User: The target is profilin from Mortierellaceae: MTWESQIDELTGTGKVLAAAFYGHKGDILATSPGVTVGPTEVEKLVAAFNDDSDAISNGLYLEGTKFQYINNKDGVLQARDKESKSGMVCVLTKQSILVGFCEDDRIDNCLEAVKKTGDSLRALGK

The starting minibinder is: SAEEIERRLRAIVQSLNTARYLSSKARKRAGGERREALEELLEKLREAIDFTMALVAIVEAMIERERNQ

The two are predicted to dock like this:
Amino acid sequence: MTWESQIDELTGTGKVLAAAFYGHKGDILATSPGVTVGPTEVEKLVAAFNDDSDAISNGLYLEGTKFQYINNKDGVLQARDKESKSGMVCVLTKQSILVGFCEDDRIDNCLEAVKKTGDSLRALGK
Amino acid sequence: SAEEIERRLRAIVQSLNTARYLSSKARKRAGGERREALEELLEKLREAIDFTMALVAIVEAMIERERNQ
């Protein structure tokens, strides 16, 4: 199992348009084509799993686009931007943070796929 | 084989999803007729994904039947 193989599995569904794995400090582990989330943006995503007050007040930025924070429930963070019709789902694991992008009206399908991958990695201590 | 067909179908899905992701970013910065064209493009790409995933489901059912013989 590799980070790249997990990206391929996610983007080979109708549920996730693009995905990436980062280390907790924003170092790139793997990305699908076109994903350019910055390290500061990653650090703020990671921070939201500990304290979401900044995300609630100021939103979350992904590739320079502001997403409205929805929630962080059962270890799965969701956000969306209605202007661009984009959604994102994020899971924090011991070794990584997984970010998945979707259309905002199909965010539940994205959540299902991203959560499944996150749960599998957490079970393996990754 | 059925497994190879599924792999090829999922590679098509990956390519279509990359196109959807890049088109969605372009739509964000577009207005007028260009934005309308990108919205129609995204709709067609979503339809293509949905059709391809229906084929994946058929192929997966074939694989599962073979394993349960």

All structures and binding effects here come from computer prediction rather than laboratory measurement.

In what direction, if any, would M53→Y move predicted binding?

Expert: Downward, so the starting design stays. Binder M53, on helix 2, rests against target T13 and G14, and tyrosine reaches the same pair. Its rigid ring may fit there less comfortably than flexible methionine. Elsewhere, binder R35 loses its hydrogen bond to the backbone of target E83.

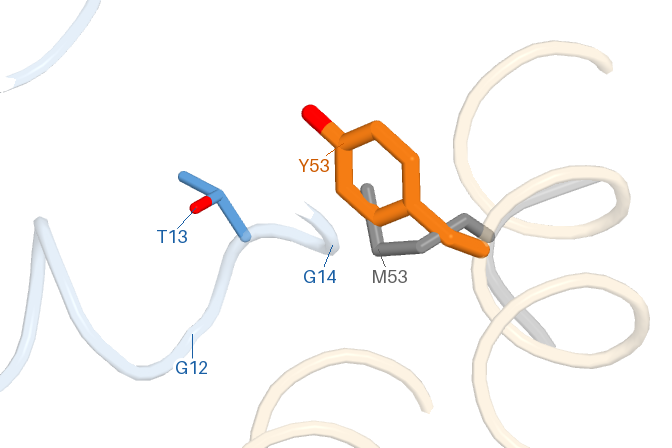
M53→Y beside target G12, T13 and G14, with the old side chain gray, the new one orange and target residues blue. Dashes in these pictures mark polar contacts in a single prediction; some don't hold up in repeat predictions, and the text doesn't count them.

User: Does M53→Q impair predicted binding?

Expert: Yes, predicted binding is badly impaired. Glutamine hydrogen-bonds to the backbone of target T13 but gives up methionine's packing against T13 and G14. This spot seems to prefer a flexible, nonpolar side chain, and M53 stays.

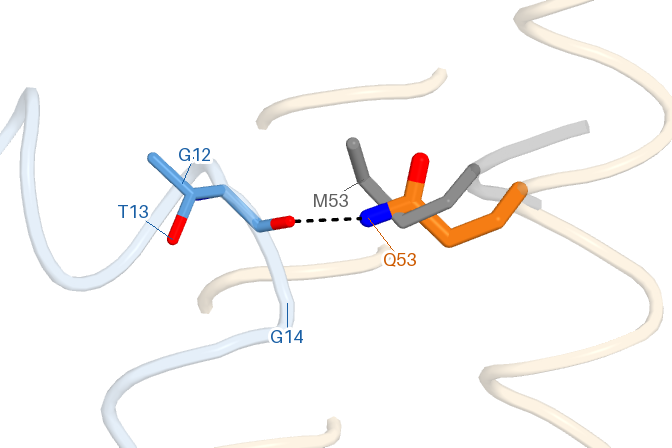
M53→Q beside target G12, T13 and G14.

User: Can you tell me whether R46→A improves or worsens modelled binding?

Expert: It worsens modelled binding. Binder R46, on helix 2, forms salt bridges with target E103 and D105 and leans against E103 and R106. Alanine keeps none of this. The attraction to the acidic residues probably outweighs any repulsion from target R106, and R46 is retained.

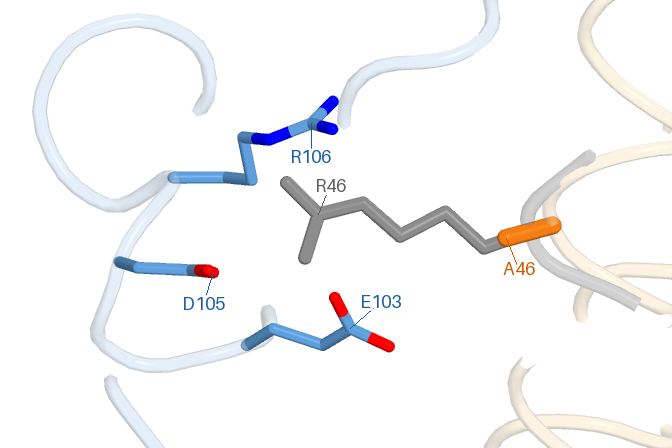
R46→A with target E103, D105 and R106.

User: Would you be able to tell me whether N17→L damages the interface?

Expert: Binding is predicted to hold. Binder N17, on helix 1, hydrogen-bonds to the backbone of target T11 and V16 and touches target L17. Leucine instead lies against target T11 and L17, while binder Q14 loses its hydrogen bonds to target D8. Added nonpolar contact may offset the losses, but with no gain the swap is not kept.

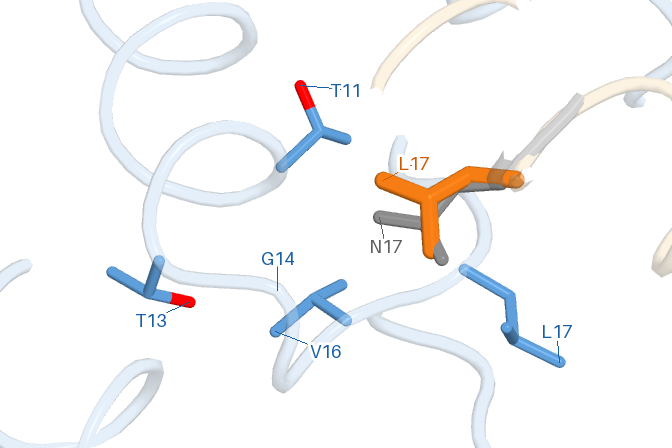
N17→L among target T11, T13, G14, V16 and L17.

User: I need a binder at least as good as the best design so far. Does the R35→Y variant clear that bar?

Expert: Yes, it is predicted to roughly match it, though it does not replace it. Binder R35, on helix 2, hydrogen-bonds to the backbone of target E83, whereas tyrosine finds no lasting partner. That bond appears dispensable.

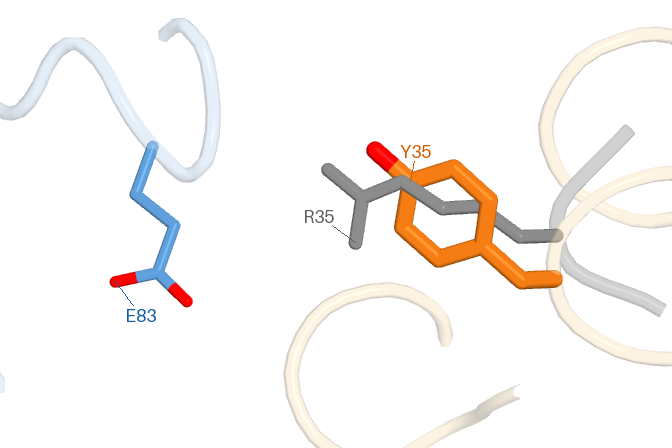
R35→Y near target E83.

User: Which way, if any, would R20→P move binding?

Expert: Downward, by the prediction, so it is dropped. Proline keeps binder R20's contact with target L17 but loses its salt bridge to target E103. Binder V13, Q14 and T18 also lose contacts. Because proline lacks the backbone NH that a helix relies on, distortion of helix 1 is a plausible cause.

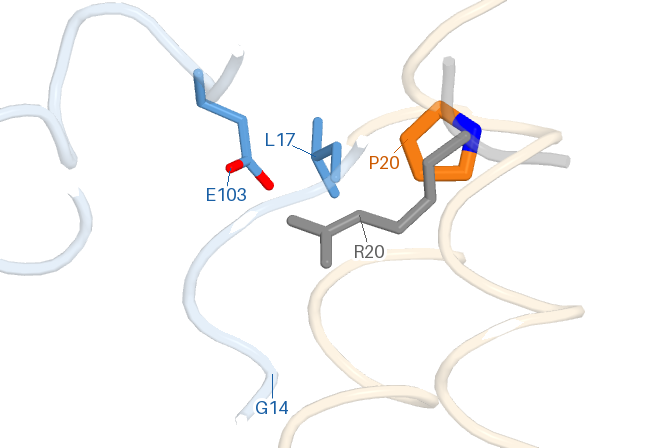
R20→P with target G14, L17 and E103.

User: Does D50→Y impair binding?

Expert: Yes, binding is expected to weaken. Binder D50, on helix 2, forms a salt bridge with target R106, and tyrosine offers no stable contact in return. The negative charge may also help binder R46 sit near that target arginine. D50 stays.

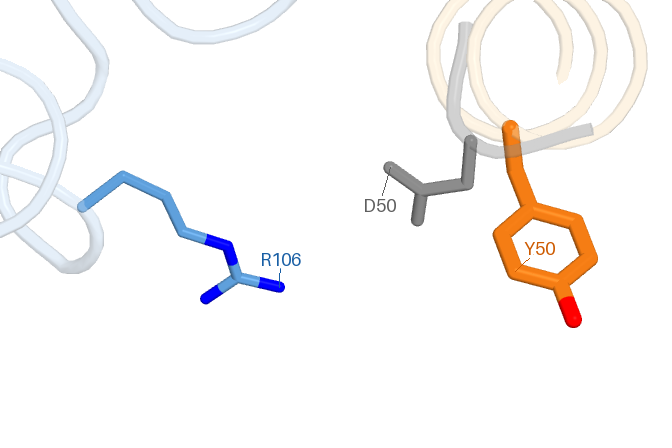
D50→Y near target R106.

User: Can you tell me whether Q14→R improves or worsens binding?

Expert: It improves predicted binding, and this variant becomes the best design so far. Binder Q14, on helix 1, hydrogen-bonds to the side chains of target D8 and T11 and to D8's backbone. Arginine keeps only the backbone bond but extends the packing from T11 to D8 and G12. That broader contact probably helps, and a positive charge may suit acidic D8, although no salt bridge appears.

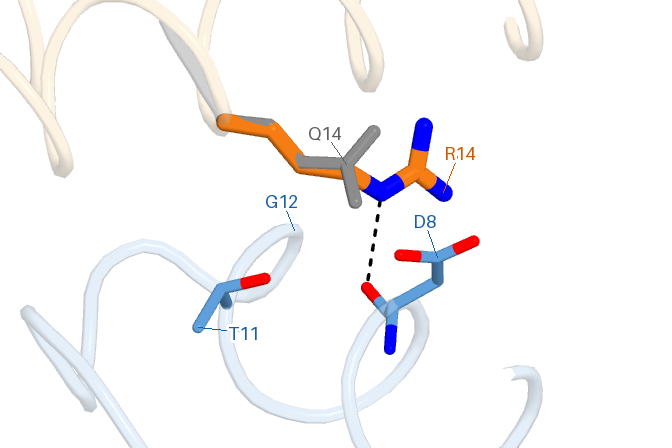
Q14→R with target D8, T11 and G12.

User: Could you tell me whether R14→E damages the interface?

Expert: It does, and predicted binding suffers greatly. Glutamate loses the hydrogen bond to the backbone of target D8 and the contact with target G12. It also puts a negative charge beside D8, which likely adds repulsion. R14 remains.

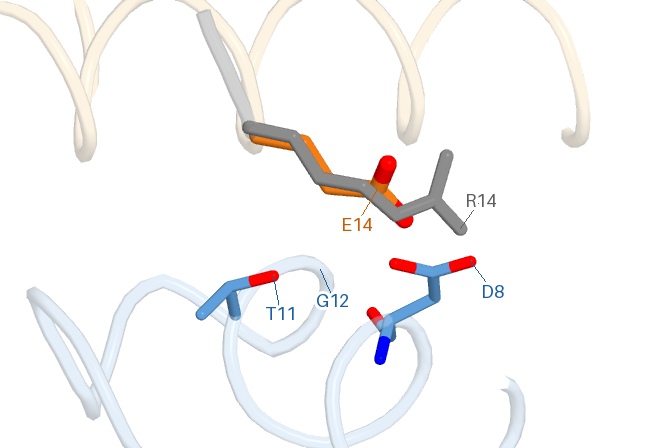
R14→E with target D8, T11 and G12.

User: Is the R14→N variant at least as good as the best design so far?

Expert: No, it is predicted to fall far short. Asparagine hydrogen-bonds to target T11 and the backbone of G12, but no longer reaches D8. Since asparagine is uncharged, repulsion is not needed for a loss here, and arginine's reach to D8 seems valuable in itself.

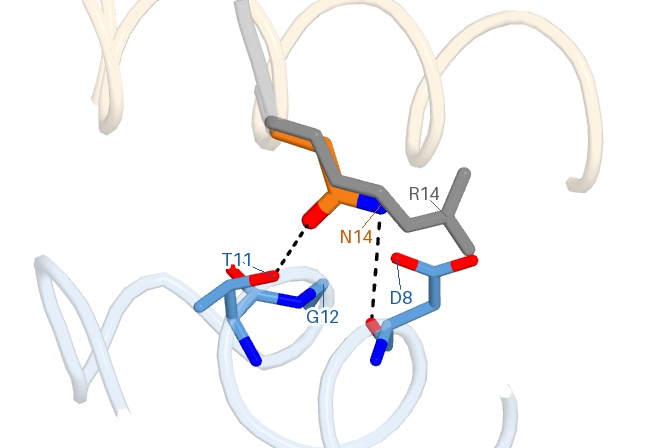
R14→N with target D8, T11 and G12.

User: In what direction, if any, would R20→H move binding?

Expert: Upward in the prediction, so H20 joins R14 in the best design so far. Histidine gives up the salt bridge with target E103 and nestles against target L17 and E103. Binder R46 also loses its bridge to target D105. A compact, mostly neutral ring may help by removing a positive charge near target R106 without straining the helix as proline would.

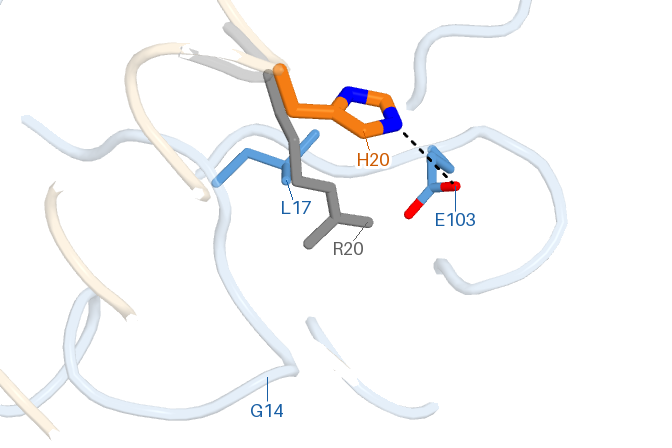
R20→H with target G14, L17 and E103.

User: Does D50→K impair binding?

Expert: Yes, modelled binding is impaired, and D50 is kept. Lysine cannot pair with target R106 and makes no persistent contact, while binder R46 stops resting against R106. Together with the tyrosine variant, this suggests that the salt bridge matters.

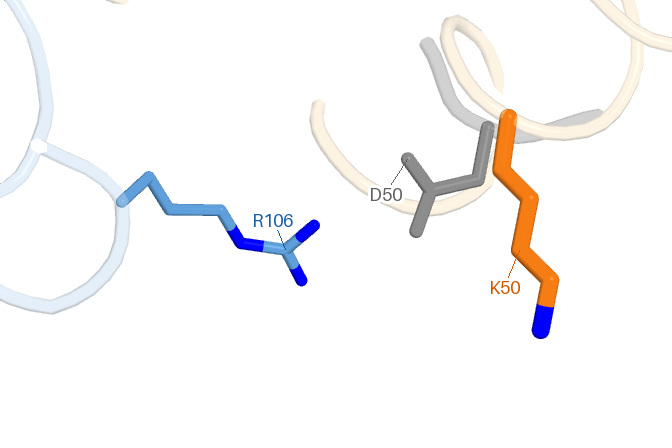
D50→K near target R106.

User: With H20 now in place, does R14→E improve or worsen binding?

Expert: It worsens predicted binding, so R14 stays. This time glutamate hydrogen-bonds to target T11 and the backbone of G12, but leaves D8 altogether, and binder V13 loses touch with target G12. All the replacements for R14 lose its bond to the D8 backbone, which may be their shared weakness.

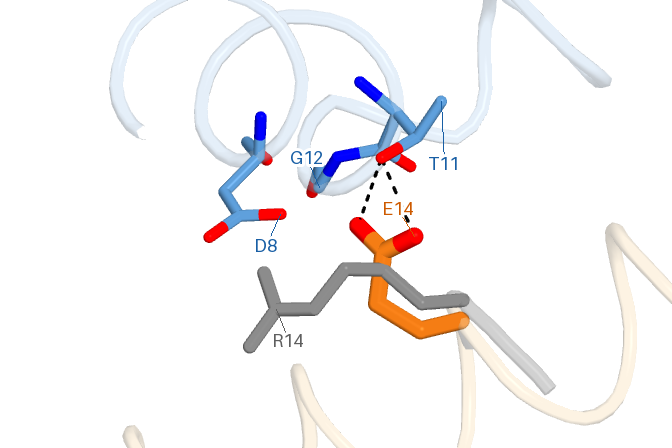
R14→E beside target D8, T11 and G12.

User: Would you be able to tell me whether N17→S damages the interface?

Expert: It is predicted to benefit binding, and S17 is carried forward with R14 and H20. In the design it replaces, binder N17 hydrogen-bonds to the backbone of target T11, T13 and V16. Serine drops those bonds but still touches target L17, and binder I49 now meets target G14. The smaller side chain may let the helices settle closer. Leucine's neutral result also suggests that asparagine's bonds are expendable.

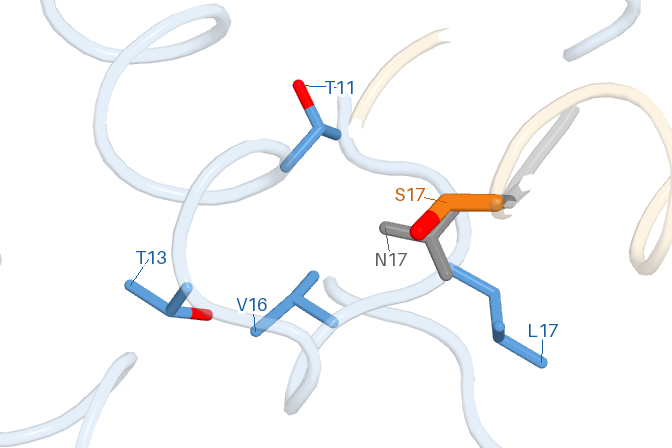
N17→S among target T11, T13, V16 and L17.

User: I need to at least equal the best design so far. Does the L22→I variant clear that bar?

Expert: Yes, its computed binding is about equal, which leaves L22 in place. This helix 1 leucine only grazes target G34, and isoleucine has no consistent contact, although binder Y21 regains its contact with G34. The position seems peripheral.

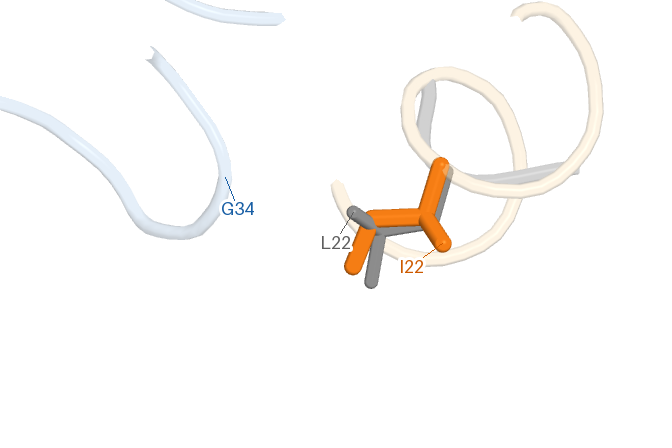
L22→I near target G34.

User: Which way, if any, would E39→H move binding?

Expert: Neither way; predicted binding stays about level, and the swap is not adopted. On binder helix 2, glutamate and histidine alike only brush target K85, probably too lightly for the lost negative charge to matter.

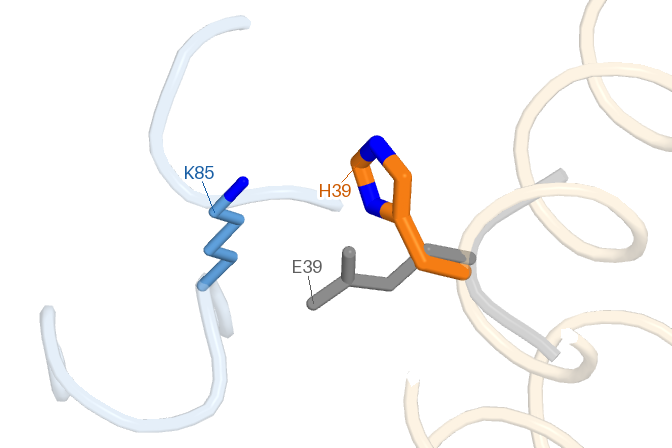
E39→H near target K85.

User: Which design comes out best overall?

Expert: The Q14→R/N17→S/R20→H variant is predicted to bind far better than the start, with a confidently modelled interface. Its sequence is: SAEEIERRLRAIVRSLSTAHYLSSKARKRAGGERREALEELLEKLREAIDFTMALVAIVEAMIERERNQ

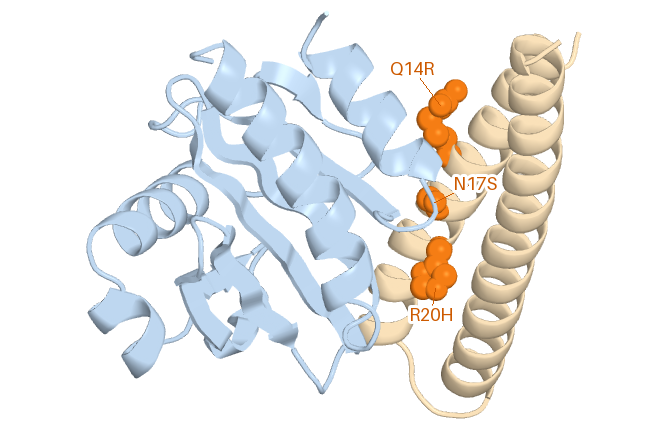
The whole final complex, with the target pale blue, the binder pale orange and the side chains changed by Q14→R/N17→S/R20→H as orange spheres.

User: What does this target want from a binder?

Expert: On binder helix 1, the predictions favor a long, positive arginine at 14 reaching target D8, a small serine at 17 against target L17, and histidine at 20 against target L17 and E103. On helix 2, they favor arginine at 46 paired with target E103, aspartate at 50 paired with target R106, and flexible, nonpolar methionine at 53 over target T13 and G14.

The modelled interface also places binder Y21 against target A18, V35 and F101, with binder Y21 and K25 both engaging target E63, but no swap tests those positions. Binder positions 22, 35 and 39 tolerate the swaps tried.

The predictions argue against glutamate or asparagine at 14, proline at 20, alanine at 46, losing the acid at 50, and tyrosine or glutamine at 53. They also caution against chasing polar bonds for their own sake: each retained swap gives up a hydrogen bond or salt bridge while the interface gains close packing.